Interviewer: The target is the calponin-homology domain of Xenopus laevis LIM and calponin homology domains-containing protein 1: DTACMEAQKWIEQVTGKSFGDRDFRTGLENGILLCELLNAIKPGLVKKINRLPTPIAGLDNITLFLRGCKELGLKESQLFDPGDLQDTANRTTGRTSDCNRKLRNVLVTVYWLGKAAN

The starting nanobody is: EVQLVESGGGVVQPGRSLRLSCAASGFEFEFYLMHWVRQAPGKGLEWIGNIFIEEGTDYNPSLKSLVTISRDDSTNTLYLQMNSLRAEDTAIYYCARGSPFAPPTIGALDSWGKGTLVTVSS

Co-folded model of the target and the binder:
């Protein structure tokens, strides 16, 4: 998806980090790049990023990310739910409107974060 | 293939209102920043504004009081409401697609409609 690829480019430019071979969802699901994005916008906002390769570490990072977004002024209505990234980690072979909605919720949060960062 | 089709243009008297539509197809409409741009006879392109989500609209400051942009993601339709129209609002009005993460410049718009002509005339 072109919109997701543009979001990836923006995240890579701001953080100086790469998605590598991962797509938008798989690159963000462990929360590491999202927390690094916050720290690139406001240094020190996320004190410690959990780099363990576990689902719980990913949830911790996503939770820290969403808290950081609130500190930067985003409203609850602008934030995706952790399940929008974690639930999409289940393997599926097709797209559904629910799957696209979850991905869009993540894009909307990243969009508002970019607006807040100017 | 990405397609954007504007409609609703025509001849309208000064002081009246007009609503333009843009029917989108060939892409996941709800993922994109949508723009309106106009070009008056003999003039350059003038950016009107854009919208990604309902409350996330940006407007050209000189036009902000005259226009409202909205979208309906269920019908893949972008709208431009124009009020208190003046002769200088005569232009071809274009619908265009951009990335919410690219610079909001005319040069960054990757797909355009053919435009709809609005003529404001006594």
């Amino acid at each position: 998806d072109t919109a997701c690829m543009e979001a990836q480019k923006w995240i890579e430019q701001v953080t100086g980090k790469s998605f590598g071979d991962r797509d938008f969802r798989t690159g963000l699901e462990n929360g590491i790049l999202l927390c690094e994005l916050l720290n690139a916008i406001k240094p020190g906002l996320v004190k410690k990023i959990n780099r363990l390769p576990t689902p719980i570490a990913g949830l911790d990072n996503i939770t820290l990310f969403l808290r950081g977004c609130k500190e930067l002024g985003l409203k609850e209505s602008q934030l995706f739910d952790p399940g929008d990234l974690q639930d999409t980690a289940n393997r599926t072979t097709g797209r559904t409107s629910d799957c696209n909605r979850k991905l869009r919720n993540v894009l909307v949060t990243v969009y508002w974060l970019g607006k807040a960062a100017n | 293939e990405v397609q954007l089709v504007e409609s609703g243009g025509g001849v309208v008297q000064p002081g009246r209102s007009l609503r333009l539509s843009c029917a989108a197809s060939g892409f996941e409409f709800e993922f994109y920043l949508m723009h309106w741009v106009r070009q008056a006879p003999g003039k350059g392109l003038e950016w009107i504004g854009n919208i990604f989500i309902e409350e996330g609209t940006d407007y050209n400051p000189s036009l902000k009081s005259l226009v409202t942009i909205s979208r309906d993601d269920s019908t893949n339709t972008l709208y431009l409401q124009m009020n208190s129209l003046r002769a200088e609002d005569t232009a071809i009005y274009y619908c265009a697609r951009g990335s919410p993460f690219a610079p909001p410049t005319i040069g960054a718009l990757d797909s355009w409609g053919k435009g709809t002509l609005v003529t404001v005339s006594s």

Designer: Every structure and outcome here is computed rather than measured, with each effect drawn from comparing predicted interfaces.

Interviewer: Numbering each chain sequentially, what does the binder's Phe31Arg+Phe52Ile+Phe101Arg do?

Designer: Phe31 rests on target Ala3, Asn100, Arg104 and Leu107, Phe52 on target Val108 and Tyr111, and Phe101 on target Glu6, Ala7, Trp10, Leu107, Val110 and Tyr111. The variant comes out far behind in the prediction, with no reliable pose. Arginines probably suit this largely hydrophobic surface poorly, though no single replacement can be blamed.

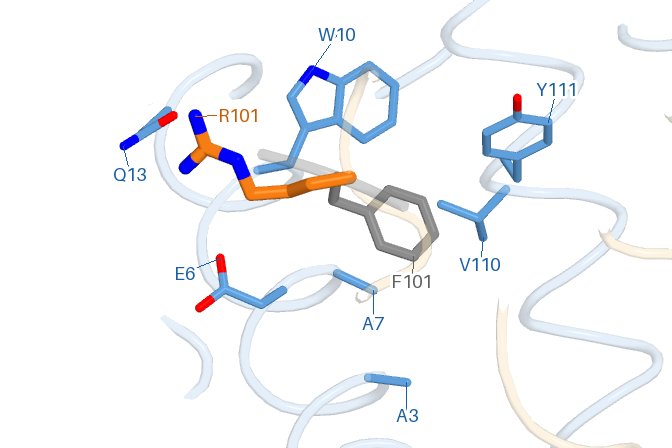
Phe101Arg, old side chain gray and new orange, with target residues including Trp10, Val110 and Tyr111 in blue. The close-ups each come from a single predicted structure, whose polar contacts are dashed; some don't hold up in repeat predictions, and the text doesn't count them.

Interviewer: What about Phe31Asp+Glu55Tyr+Phe101Ile?

Designer: Two of the same rings change, along with Glu55, which grazes target Trp112. This also falls far behind and cannot be placed confidently. Isoleucine keeps position 101 hydrophobic, so shape may matter there, or the other replacements may be responsible.

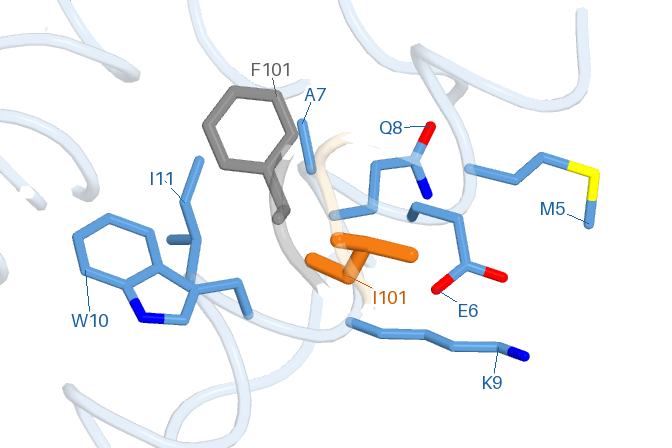
Phe101Ile laid onto the earlier pose, near target Glu6, Ala7 and Trp10.

Interviewer: And Gly98Arg alone?

Designer: Gly98, in CDR3, has no stable target contact. The replacement comes out ahead in the prediction and becomes the parent, the design that further replacements build on. Arg98 has no stable contact either, but the pose shifts: binder Glu28 hydrogen-bonds to the backbone of target Ala3, and binder Glu30 trades a backbone hydrogen bond with target Arg104 for a salt bridge. The benefit may be indirect, through the loop's shape.

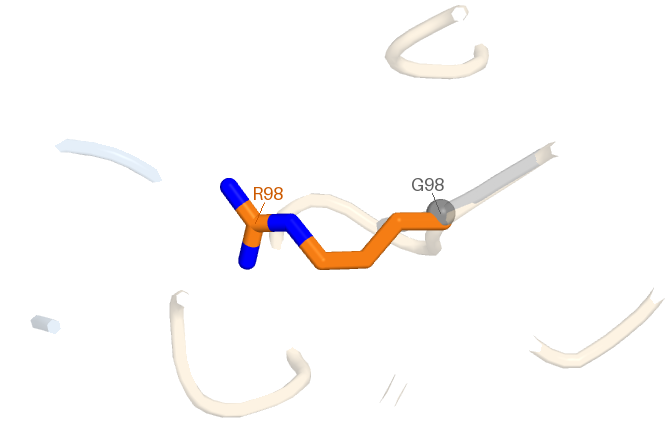
Gly98Arg, with the old binder laid onto the new pose.

Interviewer: How does Phe31Leu+Leu33Asp+Glu54Asp fare?

Designer: In this parent, Phe31 meets target Ala3, Leu107, Val108 and Tyr111, Leu33 leans on target Lys115, and Glu54 pairs with target Arg104. The prediction puts the variant ahead, and it becomes the parent. Leu31 touches target Ala3 and Arg104, and Asp54 lies against target Trp112. Asp33 hydrogen-bonds to target Tyr111 and forms a salt bridge with Lys115. Giving that lysine an acidic partner plausibly helps, but the three replacements share the credit.

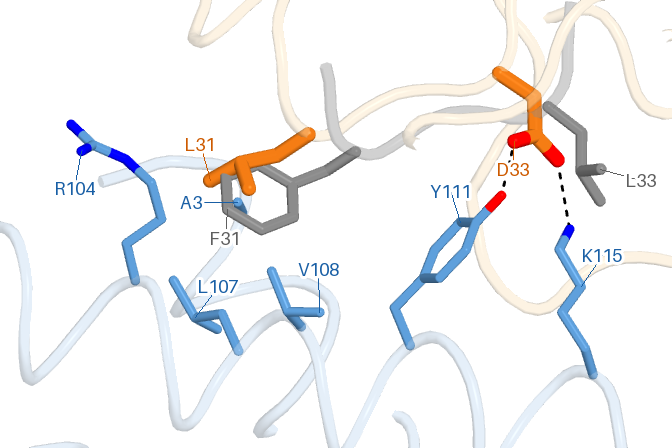
Phe31Leu+Leu33Asp, with target Ala3, Arg104, Tyr111 and Lys115.

Interviewer: What happens with Glu28Ala+Tyr32Val+Ser99Leu?

Designer: Glu28 bonds to the backbone of target Ala3, while Tyr32 and Ser99 hydrogen-bond to target Glu6. This round ends behind the parent. Ala28 only skims the target, and Val32 and Leu99 make no lasting contact. These side chains cannot form hydrogen bonds, which likely explains the loss.

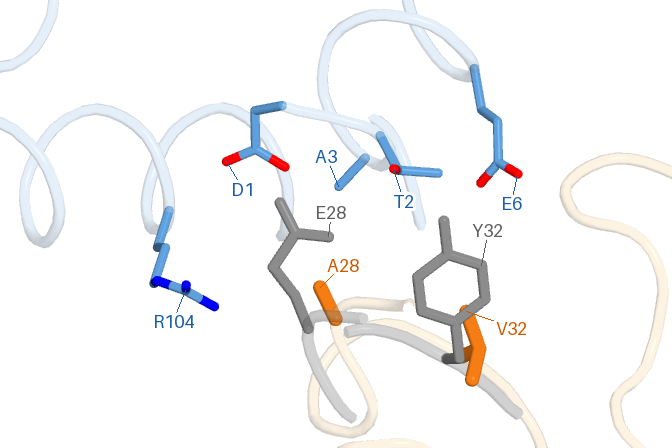
Tyr32Val+Glu28Ala, with target Ala3, Glu6 and Arg104.

Interviewer: What does Asp110Asn do?

Designer: Binder Asp110 sits near target Glu6, acid beside acid. The variant comes out about level in the prediction, so the parent stays. Asn110 removes the like-charge pairing and makes no stable contact, suggesting that the repulsion costs little.

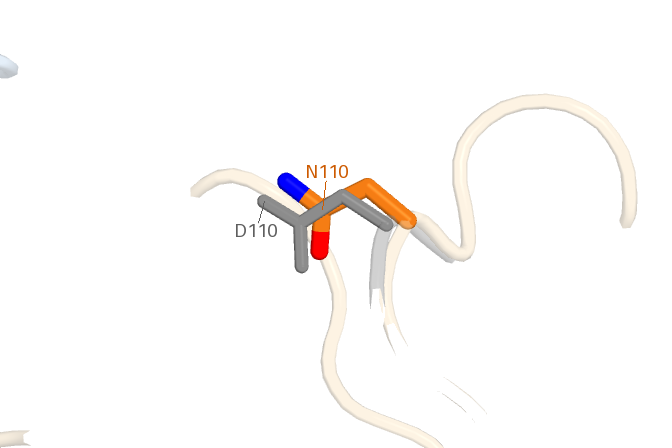
Asp110Asn in the binder.

Interviewer: And Tyr32Thr+Asp33Asn+Phe52Leu?

Designer: Tyr32 bonds to target Glu6, Asp33 holds target Tyr111 and Lys115, and Phe52 lies against that same lysine. The prediction leaves this variant far behind. There is no trustworthy pose to inspect, but removing two rings and a charge may loosen both sides of the site together.

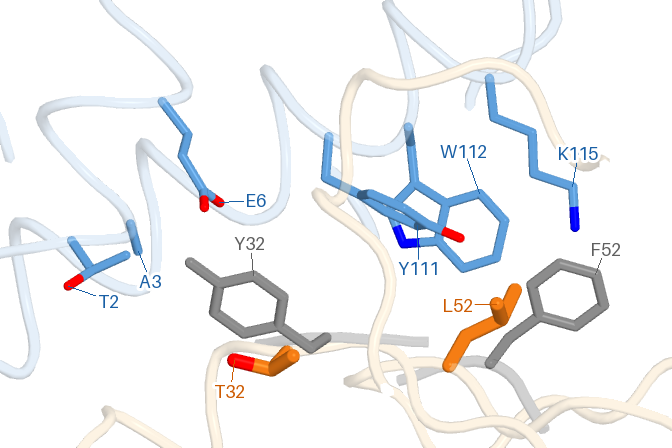
Phe52Leu+Tyr32Thr, with target Glu6, Tyr111, Trp112 and Lys115.

Interviewer: How about Ile53Leu+Ser99Phe+Phe101Val?

Designer: Ile53 nestles against target Val108, Tyr111 and Trp112, and Ser99 bonds to target Glu6. Phe101 covers target Glu6, Ala7, Trp10, Val110, Tyr111 and Gly114. The combination lands far behind, with its placement uncertain. Valine is probably too small to span the ring's patch, although the other replacements may contribute.

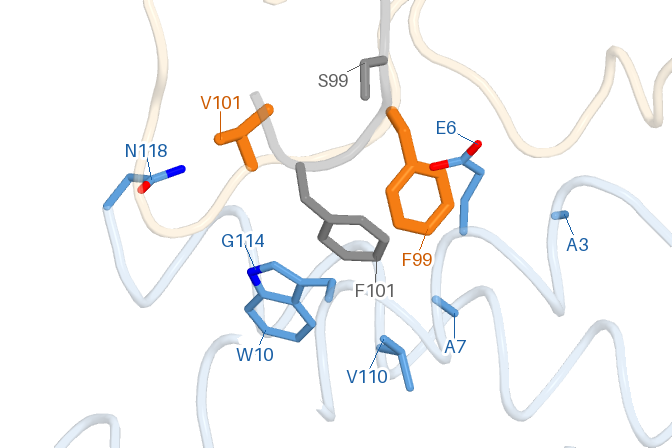
Phe101Val+Ser99Phe, with target Glu6, Trp10, Val110 and Gly114.

Interviewer: What comes of Gly107Asp?

Designer: Binder Gly107 has no regular partner on the target. The prediction is essentially unchanged, and the replacement is not kept. Asp107 finds no partner either. Binder Pro100 gains contact with target Tyr111 and a backbone hydrogen bond to Lys115, without evident benefit.

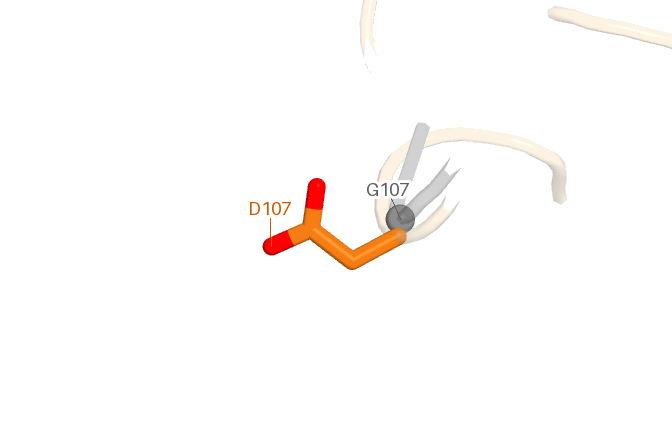
Gly107Asp in the binder.

Interviewer: And Glu28Val+Tyr32Phe+Asp54Glu?

Designer: Glu28 and Tyr32 hydrogen-bond to target Ala3 and Glu6 respectively, and Asp54 touches target Trp112. This comes out far behind in the prediction. Glu54 reaches target Val108 as well as Trp112, but Val28 and Phe32 merely brush the surface, and binder Ser99 loses its bond to Glu6. Phenylalanine lacks only tyrosine's hydroxyl, which hints that this group matters, without isolating it.

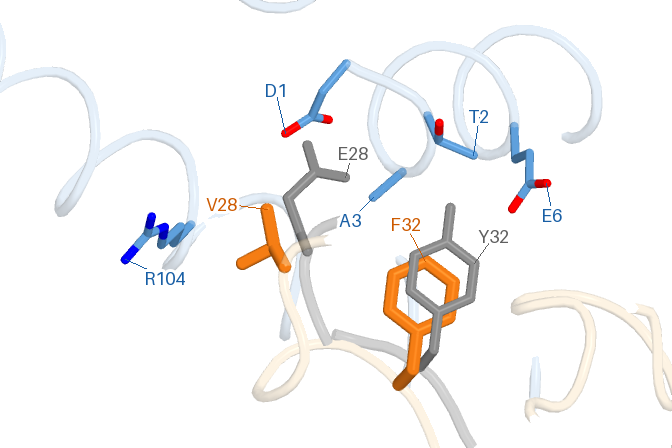
Tyr32Phe+Glu28Val, with target Asp1, Ala3, Glu6 and Arg104.

Interviewer: Where does Glu28Arg+Asp33Tyr+Pro100Arg land?

Designer: Glu28 bonds to target Ala3, Asp33 engages target Tyr111 and Lys115, and Pro100 rests on target Glu6. The variant trails far behind, and no dependable pose emerges. Losing two acids and adding two arginines may be unfavorable at a site bearing Arg104 and Lys115, and the added bulk could also interfere.

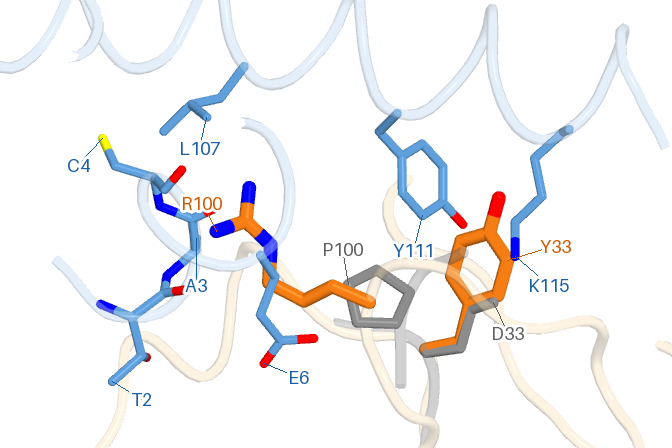
Asp33Tyr+Pro100Arg laid onto the earlier pose, near target Glu6, Tyr111 and Lys115.

Interviewer: What about Asp33Glu by itself?

Designer: Asp33 both presses against and hydrogen-bonds to target Tyr111, while pairing with Lys115. Glutamate comes out behind in the prediction. It keeps both polar links but loses the packing against Tyr111, and binder Ser99 lets go of target Glu6. With the charge unchanged, the shorter side chain seems to fit better.

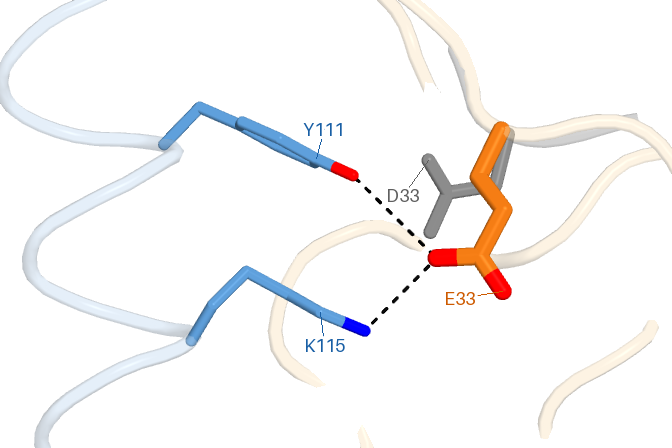
Asp33Glu, with target Tyr111 and Lys115.

Interviewer: How does Phe27Gln+Glu28His+Tyr32Thr compare?

Designer: Phe27 has no consistent target contact, while Glu28 and Tyr32 bond to target Ala3 and Glu6. The prediction places this behind the parent. His28 hydrogen-bonds to target Asp1, which Gln27 grazes, but binder positions 32, 99 and 100 all lose their hold on Glu6. The new bond apparently cannot compensate.

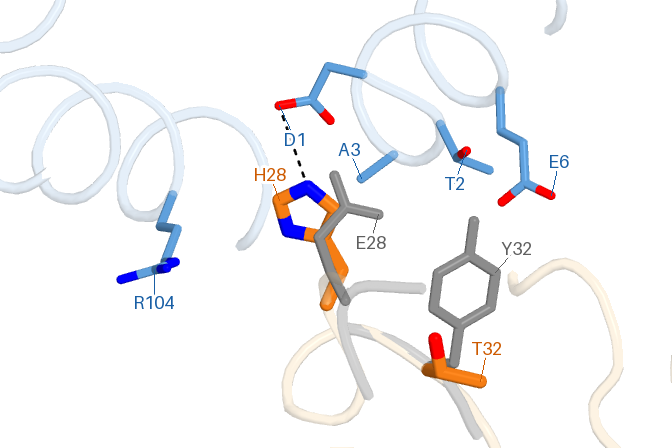
Glu28His+Tyr32Thr, with target Asp1, Ala3 and Glu6.

Interviewer: And Ser99Pro+Pro100Leu+Gly107Glu?

Designer: Ser99 hydrogen-bonds to target Glu6, Pro100 rests against it, and Gly107 has no stable contact. This variant comes out ahead in the prediction and is the new parent. Leu100 lies against target Ala3 and Glu6, with a backbone hydrogen bond to Glu6. Pro99 hardly touches that glutamate, binder Arg97 loses its salt bridge to it, and Glu107 stays unengaged. Binder Leu31 also reaches target Leu107. Unlike proline, leucine has a backbone NH to donate, which may help, though this round does not separate the replacements.

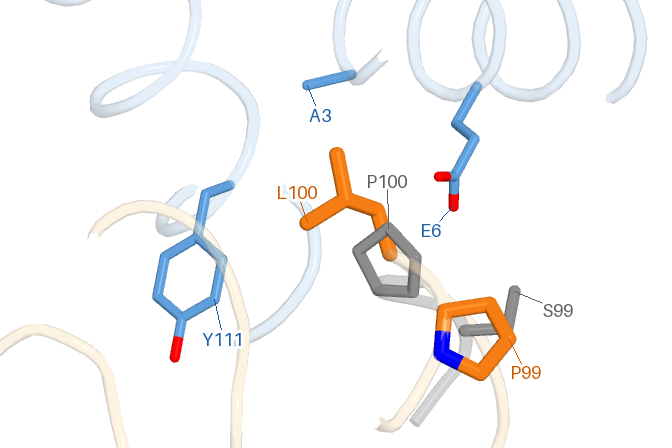
Pro100Leu+Ser99Pro, with target Ala3, Glu6 and Tyr111.

Interviewer: What does Pro99Arg change?

Designer: Pro99 only skims target Glu6. The two designs come out roughly even, so proline stays. Arg99 also just skims Glu6, without a salt bridge. An opposite charge nearby seems to offer little unless the geometry lets it pair.

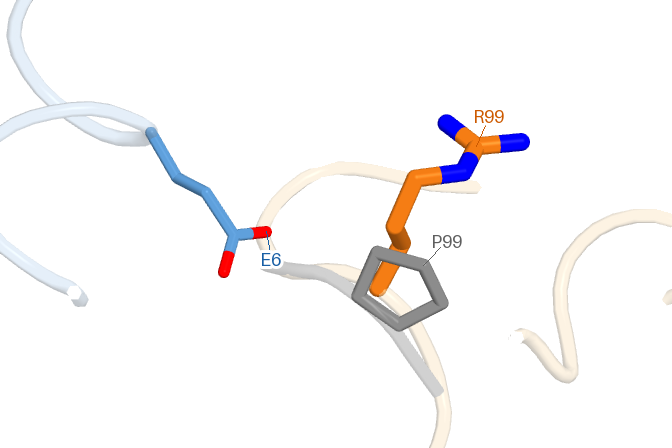
Pro99Arg, with target Glu6.

Interviewer: What about the reversal Arg98Gly?

Designer: Binder Arg98 now sits near target Lys115, another positive charge. Glycine comes out behind in the prediction, even though it removes that pairing and restores binder Arg97's salt bridge to target Glu6. Binder Leu31 loses contact with target Leu107. As in the earlier round at this position, arginine may support a useful loop shape that flexible glycine does not.

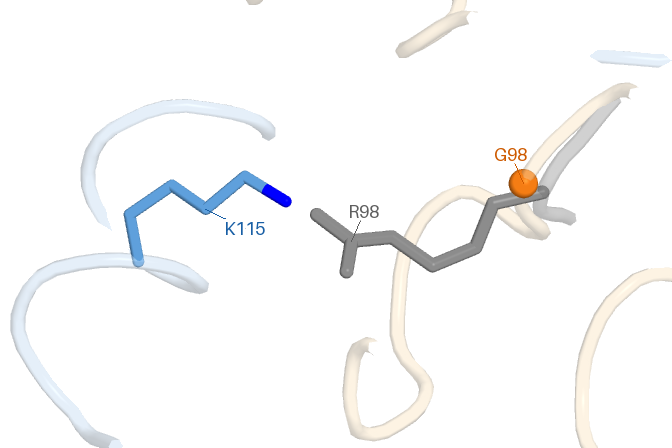
Arg98Gly, with target Lys115.

Interviewer: And Leu31Tyr+Arg98Gly+Pro99Ser?

Designer: Leu31 touches target Arg104 and Leu107, Arg98 is near target Lys115, and Pro99 grazes target Glu6. This too finishes behind the parent. Tyr31 adds contact with target Ala3, but binder Tyr32 loses it, and binder Leu100 loses its backbone bond to Glu6. Neither Gly98 nor Ser99 engages the target, and together they may leave CDR3 too flexible.

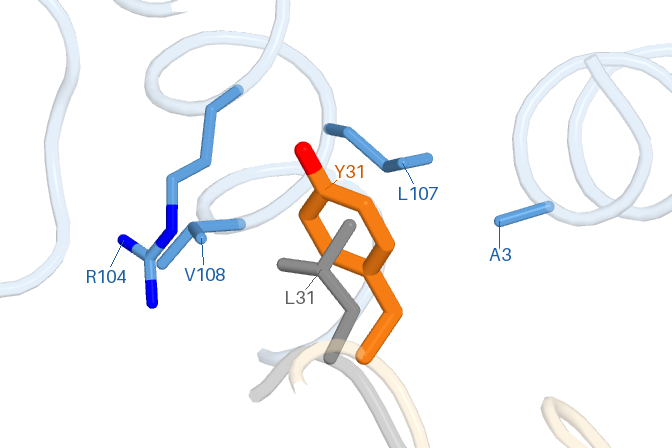
Leu31Tyr, with target Ala3, Arg104, Leu107 and Val108.

Interviewer: What happens with Glu28Ile+Tyr32Leu+Asp54Leu?

Designer: Glu28 now only brushes target Thr2 and Ala3. Tyr32 lies on target Ala3 and bonds to Glu6, and Asp54 touches target Trp112. In the prediction, the variant drops far behind. Leu54 moves to target Gln78 and Val108, and binder Glu55 pairs with target Lys75, but Ile28 scarcely makes contact and Leu32 disengages. Losing the tyrosine plausibly outweighs those gains.

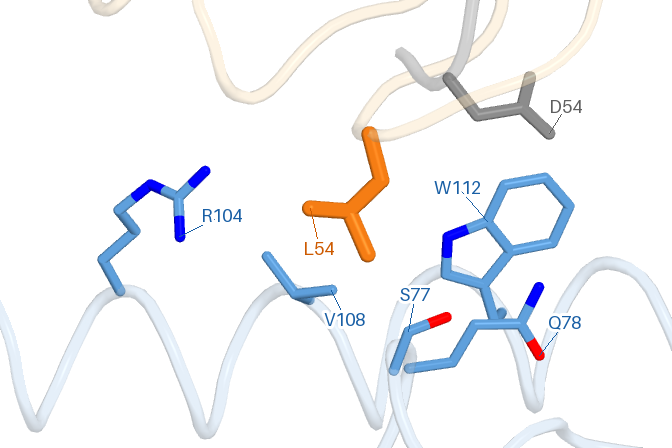
Asp54Leu, with target Gln78, Val108 and Trp112.

Interviewer: How about Glu28Thr+Tyr32Phe+Phe101Arg?

Designer: Glu28 makes glancing contact, Tyr32 bonds to target Glu6, and Phe101 sits among target Ala7, Trp10, Val110 and Gly114. The result is far behind the parent, with no convincing pose. Removing the hydroxyl while bringing a charge to a nonpolar patch is a likely cause.

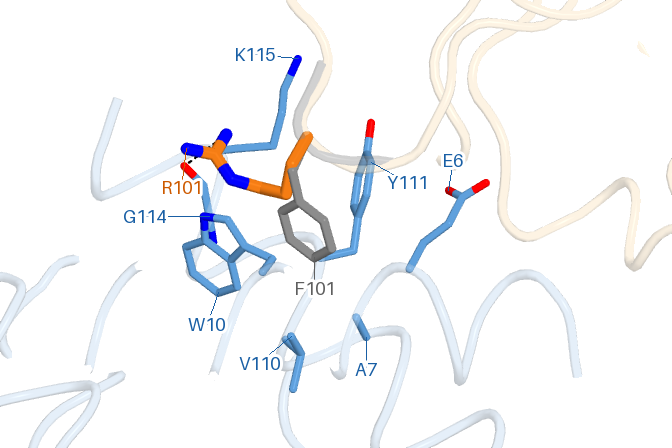
Phe101Arg, with target Ala7, Trp10, Val110 and Gly114.

Interviewer: Which design stands best overall?

Designer: The one carrying Phe31Leu+Leu33Asp+Glu54Asp+Gly98Arg+Ser99Pro+Pro100Leu+Gly107Glu. It comes out far ahead of the start in the prediction, with a confidently modelled interface.

Its sequence is: EVQLVESGGGVVQPGRSLRLSCAASGFEFELYDMHWVRQAPGKGLEWIGNIFIDEGTDYNPSLKSLVTISRDDSTNTLYLQMNSLRAEDTAIYYCARRPLFAPPTIEALDSWGKGTLVTVSS

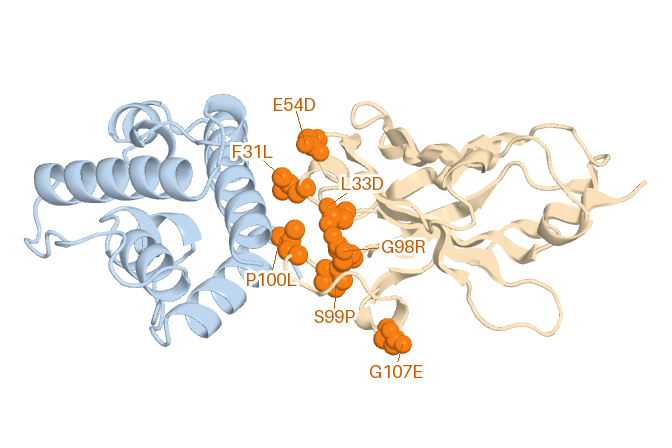
The whole final complex, target pale blue and binder pale orange, with side chains that differ from the start as orange spheres.

Interviewer: So what does this target want from a binder?

Designer: The predictions favor hydrophobic cover for its helices, supported by well-placed polar groups. Binder Phe101 supplies a ring for the patch around target Trp10 and Val110. Aliphatic side chains cover other parts: binder Ile53 on target Val108, Tyr111 and Trp112, and binder Leu31 on target Arg104 and Leu107.

Target Glu6 is served by the hydroxyl of binder Tyr32 and the backbone of binder Leu100. Acids meet the basic residues, with binder Glu30 at target Arg104 and binder Asp33 at target Lys115 and Tyr111. Single replacements support aspartate over glutamate at binder position 33, and arginine over glycine at 98, although direct contacts do not explain the latter.

The predictions argue against replacing binder Tyr32 or Phe101, since every variant that does so falls behind, though always alongside other changes. They also caution against removing a residue just because a like charge is nearby, or trading the central contacts for new ones at the edge of the site.